A methionine on a short helix marks one side of the site on the bacterial protein XisI, next to loops rich in acidic residues. The binder is a helical miniprotein of 68 residues. The structures and outcomes described here all come from a structural model, so they are plausible predictions that no measurement has verified.

Target sequence: MDRLDLYRDLIQQVLSEFADWANSSPSQESEMICLFDEKRDHYLVLRARWGEYRCMQGAQIFVRIRNGKIWIEEDWTEDGIVTDLLEAGISEEEIVLGFQPPEMRQLTDFAVI

Starting binder sequence: SEAARRRMFDLIEARIYRLIRRVEASGGRDQEARRLLTRAFTKLTQKYLSVDVPAYLEIRAAVHAALA

Here is the predicted structure of the unmutated complex.
Amino acid sequence: MDRLDLYRDLIQQVLSEFADWANSSPSQESEMICLFDEKRDHYLVLRARWGEYRCMQGAQIFVRIRNGKIWIEEDWTEDGIVTDLLEAGISEEEIVLGFQPPEMRQLTDFAVI
Amino acid sequence: SEAARRRMFDLIEARIYRLIRRVEASGGRDQEARRLLTRAFTKLTQKYLSVDVPAYLEIRAAVHAALA
Repeated sequence: MDRLDLYRDLIQQVLSEFADWANSSPSQESEMICLFDEKRDHYLVLRARWGEYRCMQGAQIFVRIRNGKIWIEEDWTEDGIVTDLLEAGISEEEIVLGFQPPEMRQLTDFAVI
Repeated sequence: SEAARRRMFDLIEARIYRLIRRVEASGGRDQEARRLLTRAFTKLTQKYLSVDVPAYLEIRAAVHAALA
């Protein structure tokens, strides 16, 4: 299995496990919906929360593969999803914290680009 | 809120330094402490870096030294 196919599998596994865990909660005000496009390498966990008059939706986690690296574009989880990616075996140098300005990324152990 | 984010930064910082002491006391052989330290520092990096950049950089140096 080539490196990017492995990343695709690990990203989908980590995000699916998060969504399954979140959806099993006794609190049922929100639903986590995985929307994965392997062709374009866009991996979204959509949070759908029901308000009194309308459904409110937002990106809970948005990950994509760009230029051979894993970009974390959105992550609203309490502990951060990057920890789970690292424990799944992905190296820091393969991950970009896309939600951070580039000057902040330079301060971390993660890739800038 | 900014106050809530600052409180969380401080709690994670305290936990990181306790974990550093635990790693150092074991001569680096306490694998659970090393894992927990990496997790705590990763959370600080991903969620709270912007709260206090100078403090973050001091913590990063301390974590690198402990995990070396």

The binder meets XisI with its second and third helices. Helix 2 runs past target residues 75 to 87 and reaches Gln100 and Met104, while helix 3 lies against the stretch from Met104 to Asp109. Each mutant carries one substitution in the binder and is compared with the baseline, the best design so far.

## Mutant 1: Lys47 to alanine

Alanine goes in place of Lys47, a helix 2 residue that hydrogen bonds to the backbone of target Asp75 and Thr77. The substitution is predicted to destabilize the complex greatly. Alanine holds no steady contact, and binder Thr42 leaves target Val82, although binder Arg39 gains a salt bridge to Asp79. The lysine's amine probably anchors the helix to this loop.

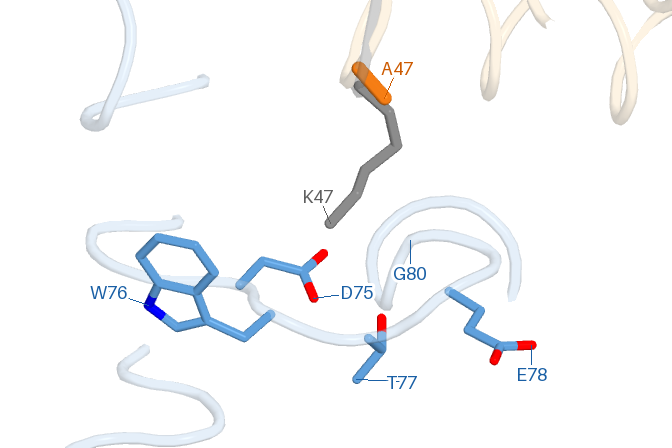
Alanine in place of Lys47 near target Asp75 and Thr77, with the old side chain gray, the new one orange and target residues blue. Here and below, any dashes link polar atoms that lie close in one sampled model; only those that persist from model to model count as bonds in the text.

## Mutant 2: Lys49 for leucine

Leu49, also on helix 2, rests against target Met104. With lysine in its place, the binder underperforms badly in silico. The model finds no reliable placement for it, perhaps because a charged group suits the methionine's nonpolar surface poorly.

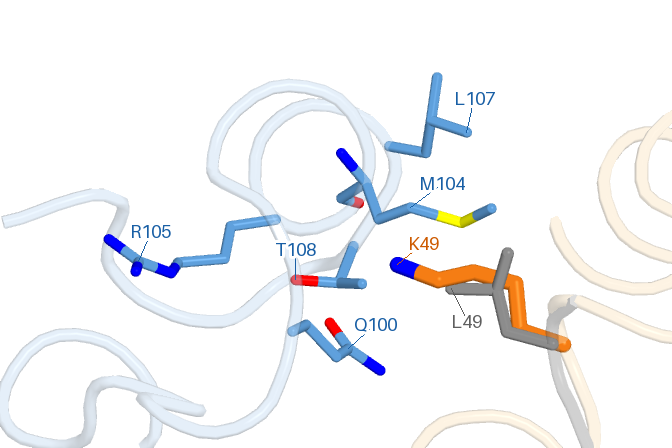
Lysine in place of Leu49, laid onto the baseline pose near target Met104 and Leu107.

## Mutant 3: Arg35 to lysine

Here lysine stands in place of Arg35, which forms a salt bridge from helix 2 to target Glu87. Performance in silico is essentially unchanged, and the baseline stays. The lysine only grazes Glu87, suggesting that this bridge matters little or that a nearby positive charge suffices.

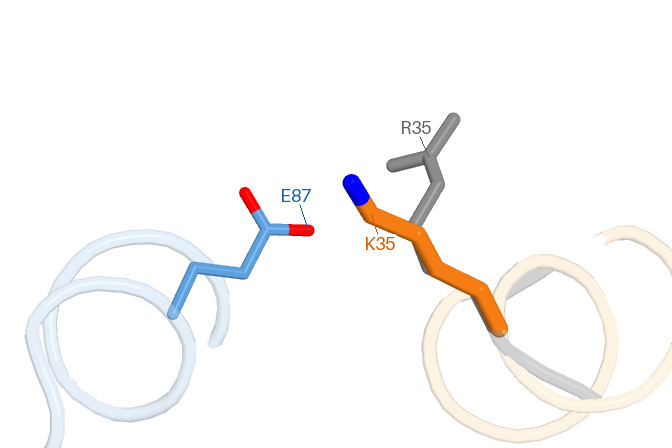
Lysine in place of Arg35 beside target Glu87.

## Mutant 4: Arg60 to serine

On helix 3, Arg60 hydrogen bonds to the backbone of target Leu107 and pairs with Asp109. Serine in its place is predicted to destabilize the complex. It makes no lasting contact, and two more distant interactions disappear: binder Gln46 with target Asp75, and binder Val53 with Met104. Serine presumably lacks the reach and charge to secure this helix.

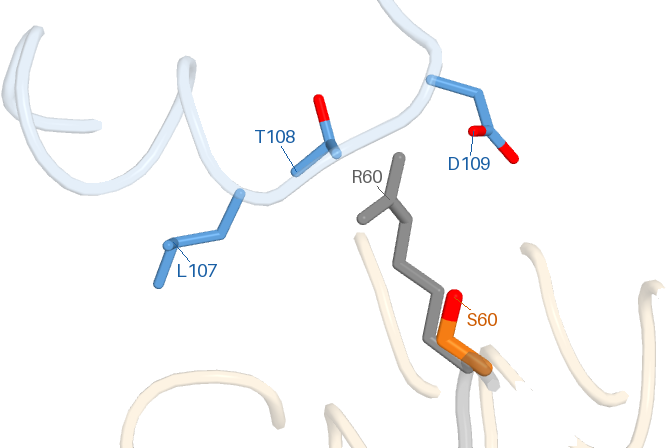
Serine in place of Arg60 near target Leu107 and Asp109.

## Mutant 5: Tyr56 to alanine

This mutant has alanine in place of Tyr56, a helix 3 residue that only brushes target Leu107 and Thr108. It underperforms in silico. Alanine has no steady partner, but so small a loss of contact hardly explains the result. The ring may help support the binder's own helices.

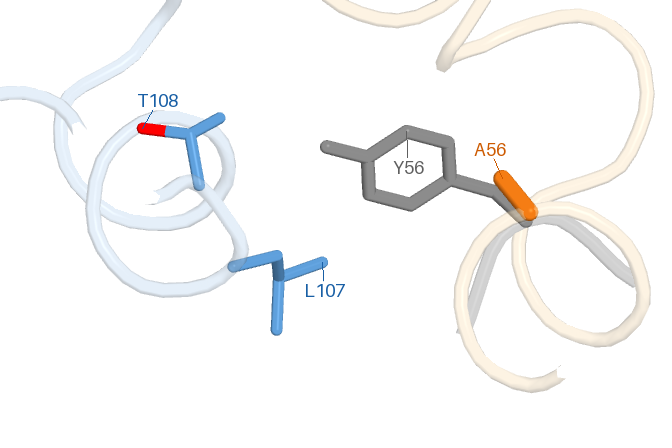
Alanine in place of Tyr56 near target Leu107 and Thr108.

## Mutant 6: Arg39 to tyrosine

From helix 2, Arg39 lies against target Thr83 and Glu87 and forms a salt bridge with the latter. Tyrosine in its place is predicted to destabilize the complex severely. No dependable binding pose emerges. A rigid, neutral ring is probably a poor replacement for a flexible positive side chain facing an acidic helix.

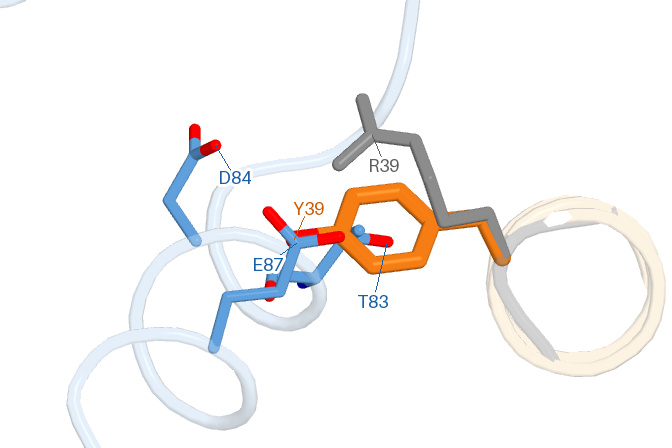
Tyrosine in place of Arg39, laid onto the baseline pose near target Thr83, Asp84 and Glu87.

## Mutant 7: Tyr56 to histidine

Histidine in place of Tyr56 puts a smaller ring where the tyrosine skims target Leu107 and Thr108. The mutant underperforms the baseline in silico. Histidine keeps no stable contact with XisI, and aromatic character alone appears insufficient.

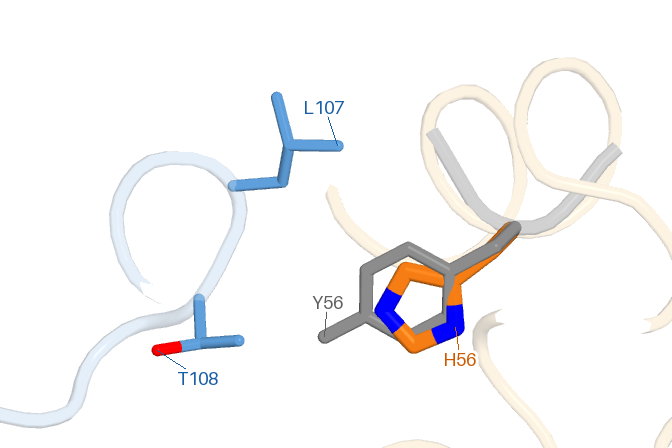
Histidine in place of Tyr56 near target Leu107 and Thr108.

## Mutant 8: Ser50 to glycine

Ser50, on helix 2, makes only glancing contact with target Met104. Glycine in its place leaves the predicted stability about the same, and is not kept. It grazes Met104 too, so the serine hydroxyl seems to contribute little.

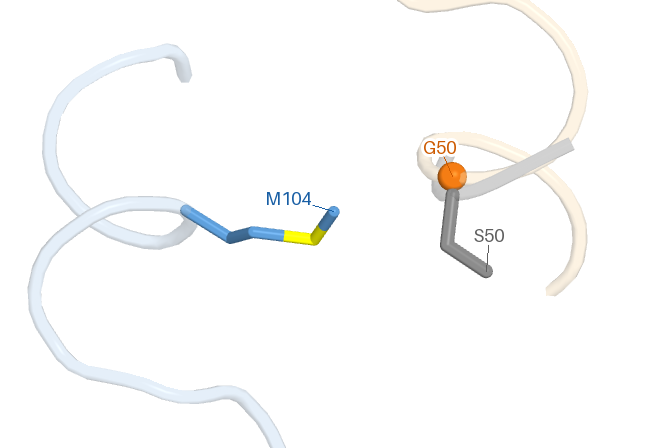
Glycine in place of Ser50 beside target Met104.

## Mutant 9: Tyr56 to arginine

Arginine goes in place of Tyr56, at its light contact with target Leu107 and Thr108. In silico, the mutant underperforms by a wide margin. The model cannot settle on a pose, possibly because a flexible, charged chain cannot supply the ring's packing.

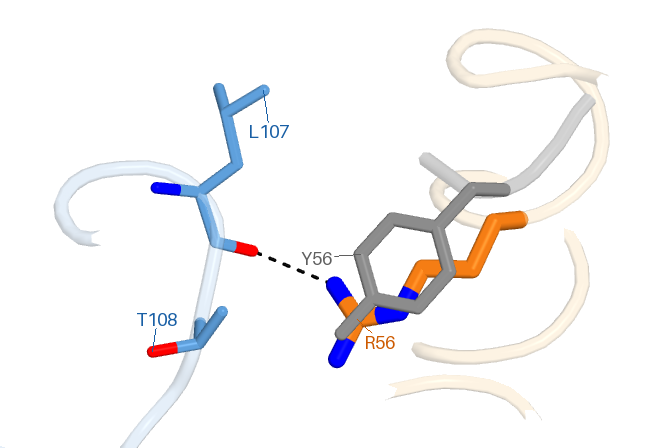
Arginine in place of Tyr56, with target Leu107 and Thr108.

## Mutant 10: Tyr56 to leucine

Leucine in place of Tyr56 offers a purely nonpolar side chain where the ring just reaches target Leu107 and Thr108. A large destabilization of the complex is predicted. Leucine finds no steady contact. With small, aromatic, charged and aliphatic replacements all falling short, tyrosine's particular shape or hydroxyl may matter, though its target contacts do not show how.

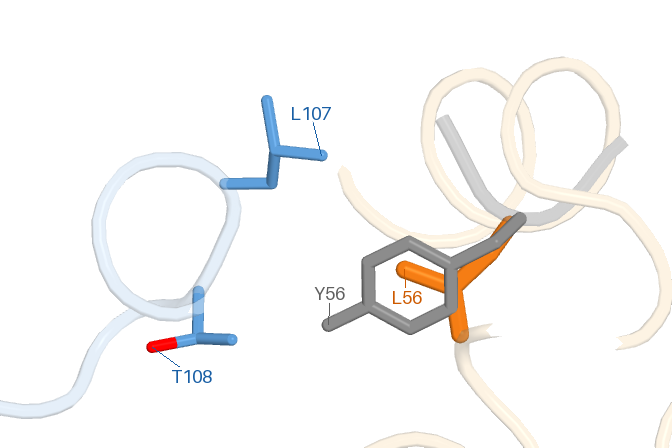
Leucine in place of Tyr56 near target Leu107 and Thr108.

## Mutant 11: Leu49 to arginine

The next mutant carries arginine in place of Leu49, the neighbor of target Met104. It falls far below the baseline in silico. As with lysine, the binder's position becomes uncertain, which strengthens the inference that a long, positive side chain is unsuited to this patch.

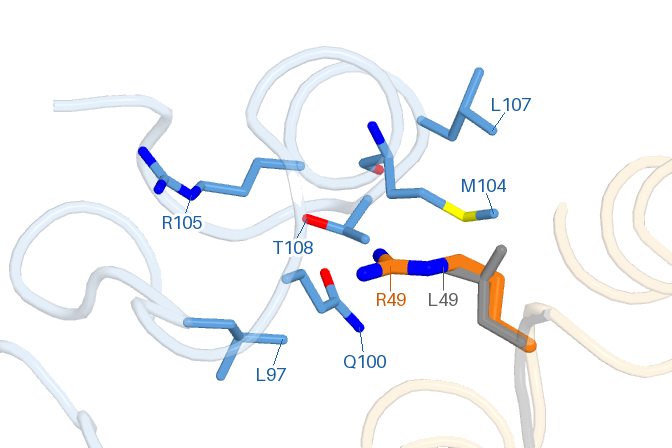
Arginine in place of Leu49, laid onto the baseline pose near target Leu97, Gln100 and Met104.

## Mutant 12: Lys47 to asparagine

Asparagine in place of Lys47 presents an amide where the lysine bonds to the backbone of target Asp75 and Thr77. This is predicted to destabilize the complex, though less than alanine. The asparagine merely brushes Thr77 and Glu78, and binder Thr42 and Gln46 both lose their packing against Val82. Polarity apparently cannot replace lysine's length and charge.

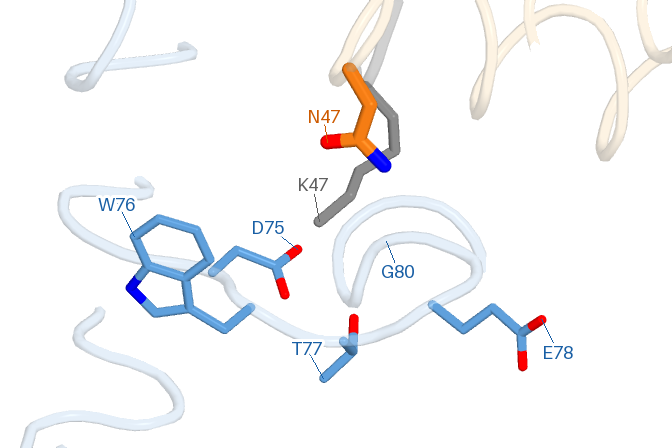
Asparagine in place of Lys47 near target Asp75, Thr77 and Glu78.

## Mutant 13: Leu49 to tryptophan

Tryptophan in place of Leu49 brings a large ring system to the contact with target Met104. The mutant underperforms heavily in silico. Tryptophan packs against Gln100, Pro101 and Met104, but binder Val53 loses its own hold on the methionine. The added bulk may push helix 3 away, outweighing the new contacts.

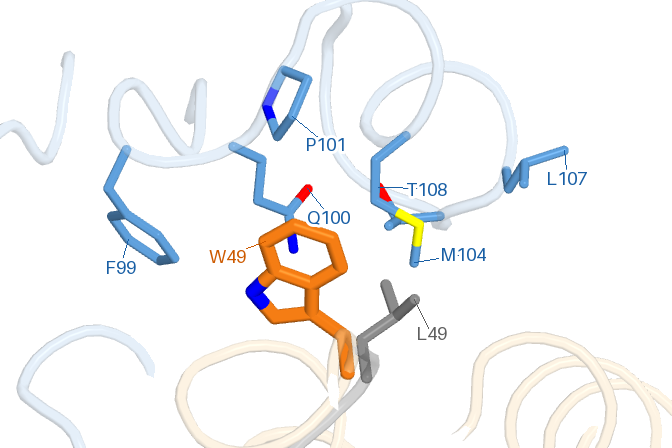
Tryptophan in place of Leu49 against target Gln100, Pro101 and Met104.

## Mutant 14: Leu49 to isoleucine

Isoleucine in place of Leu49 changes the branching of the side chain that meets target Met104. The mutant performs on a par with the baseline in silico and is not adopted. Isoleucine preserves the Met104 contact. Together, the substitutions here suggest a need for a nonpolar side chain of about leucine's size.

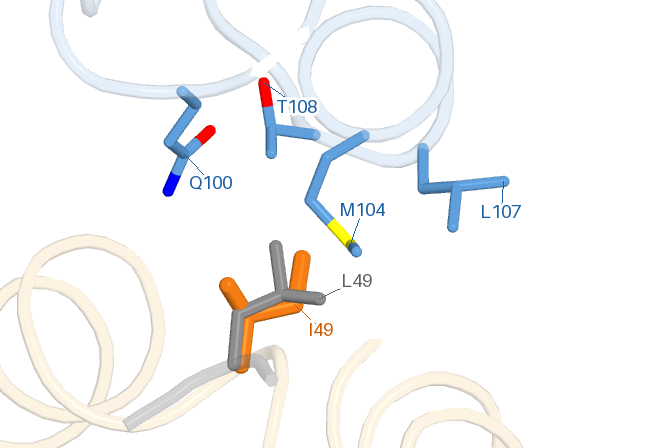
Isoleucine in place of Leu49 against target Met104.

## Mutant 15: Thr42 to phenylalanine

Thr42 sits on helix 2 against target Val82 and Thr83. With phenylalanine in its place, predicted stability hardly moves, so threonine stays. The ring reaches Leu86, Glu92 and Phe110 instead, while binder Gln46 loses its hydrogen bond to target Asp75. There seems to be room for a larger residue, with gains and losses roughly cancelling.

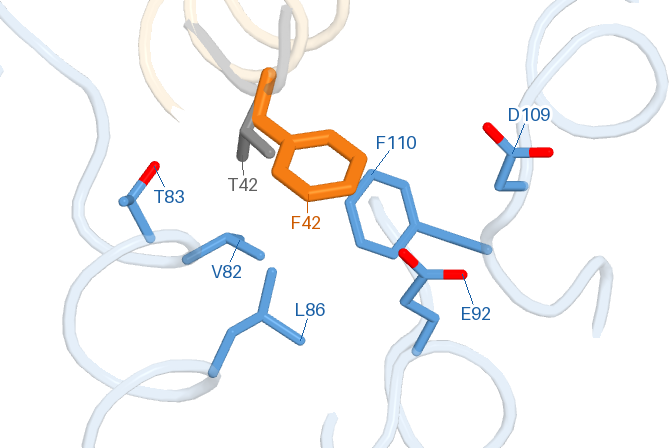
Phenylalanine in place of Thr42 near target Val82, Leu86, Glu92 and Phe110.

## Mutant 16: Gln46 to proline

Proline goes in place of Gln46, which extends from helix 2 to touch target Gly80, Val82 and Phe99 and hydrogen bonds to Asp75 and the Val82 backbone. The model predicts a sharply destabilized complex and yields no trustworthy pose. Proline lacks the backbone hydrogen a helix needs, so it probably distorts the main binding helix.

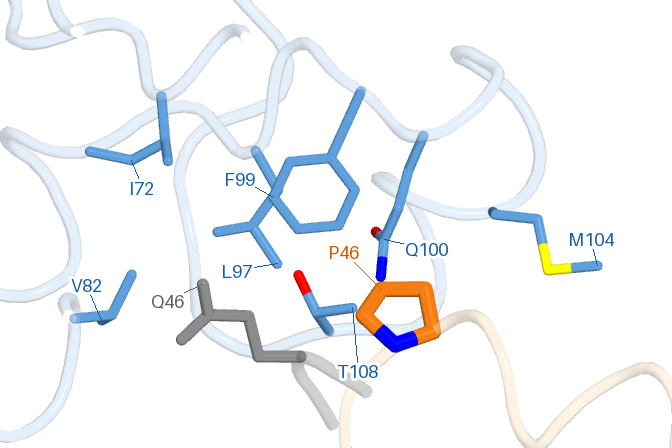
Proline in place of Gln46, laid onto the baseline pose near target Val82, Leu97 and Phe99.

## Mutant 17: Leu11 to glutamate

Leu11 belongs to helix 1 and has no steady contact with XisI. With glutamate in its place, the mutant outperforms in silico and becomes the baseline. Glutamate makes no steady contact either, and binder Gln46 loses its interactions with target Asp75 and Phe99, so the contacts do not explain the gain. The effect may lie within the binder, where glutamate could pair with nearby arginines.

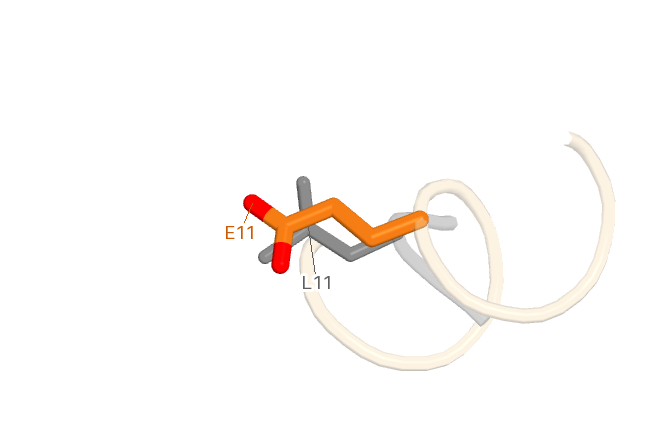
Glutamate in place of Leu11, with no target residue close enough to be drawn.

## Mutant 18: Lys47 to glutamate

In the Glu11 baseline, Lys47 bonds to the backbone of target Asp75 and Thr77 and also forms a salt bridge with Asp75. Glutamate in its place is predicted to destabilize the complex strongly. It only skims Thr77 and Glu78, while binder Arg39 stops packing against Glu87 and Thr42 against Val82 and Thr83. The acidic loop likely repels it. Like alanine and asparagine, it lacks the long, positive side chain this loop appears to need.

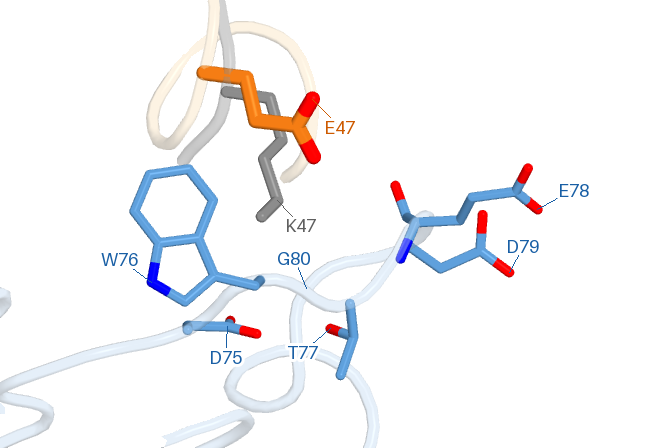
Glutamate in place of Lys47 near target Asp75, Thr77, Glu78 and Asp79.

## Mutant 19: Gln46 to alanine

Gln46 now packs against target Gly80 and Val82 and hydrogen bonds to Thr83 and the Val82 backbone. Alanine in its place is predicted to stabilize the complex, and is kept alongside Glu11. It lightly touches Val82, Leu97, Phe99 and Gln100, and binder Arg39 no longer rests on Thr83. Unlike proline, alanine favors a helix, and it may suit these largely nonpolar surroundings better than an amide despite forming fewer bonds.

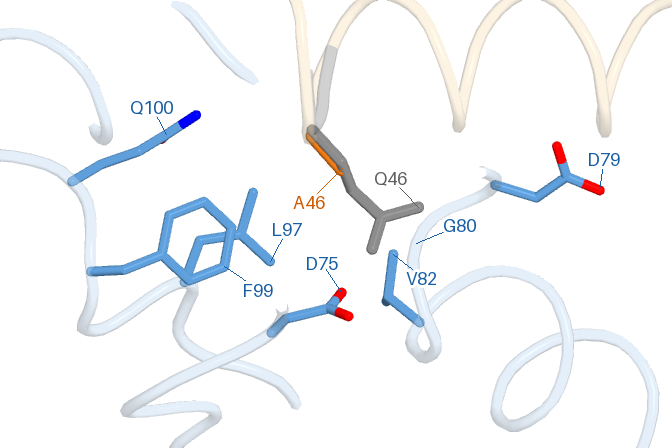
Alanine in place of Gln46 near target Val82, Leu97, Phe99 and Gln100.

## The resulting design

The best design has glutamate in place of Leu11 and alanine in place of Gln46. It far outperforms the starting binder in silico, and its interface is predicted with confidence.

Final binder sequence: SEAARRRMFDEIEARIYRLIRRVEASGGRDQEARRLLTRAFTKLTAKYLSVDVPAYLEIRAAVHAALA

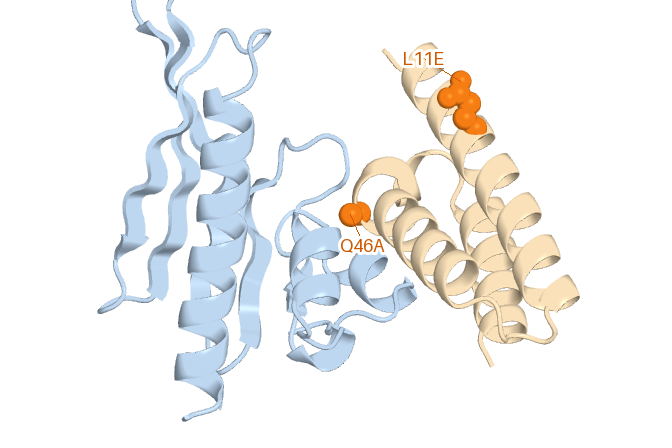
The final complex, with the target pale blue, the binder pale orange and the side chains that differ from the start as orange spheres.

## What XisI wants from a binder

The predictions favor long, positive side chains facing the target's acidic patches. Binder Lys47 holds the backbone of Asp75 and Thr77, Arg39 pairs with Asp84 and Glu87, and Arg60 links Asp109 with the Leu107 backbone. Every replacement tried at these positions lowers predicted stability, whereas position 35 accepts lysine for arginine.

Between these anchors, the model favors modestly sized side chains: alanine at 46, and leucine or isoleucine at 49 near target Met104. Position 42, against Val82, Thr83 and Leu86, tolerates threonine or phenylalanine. Tyrosine remains preferred at 56 despite its slight contact, and glutamate at 11, away from the target.

Several other binder contacts go untested: Lys43 with target Asp79, Thr45 with Gln100, Thr108 and Phe110, Val53 with Met104, Leu57 with Leu107, and His64 with Asp109.

The predictions argue against shortening the positive anchors or reversing the charge at 47, against tyrosine at 39, against positive charge or great bulk at 49, and against proline at 46 in the main binding helix.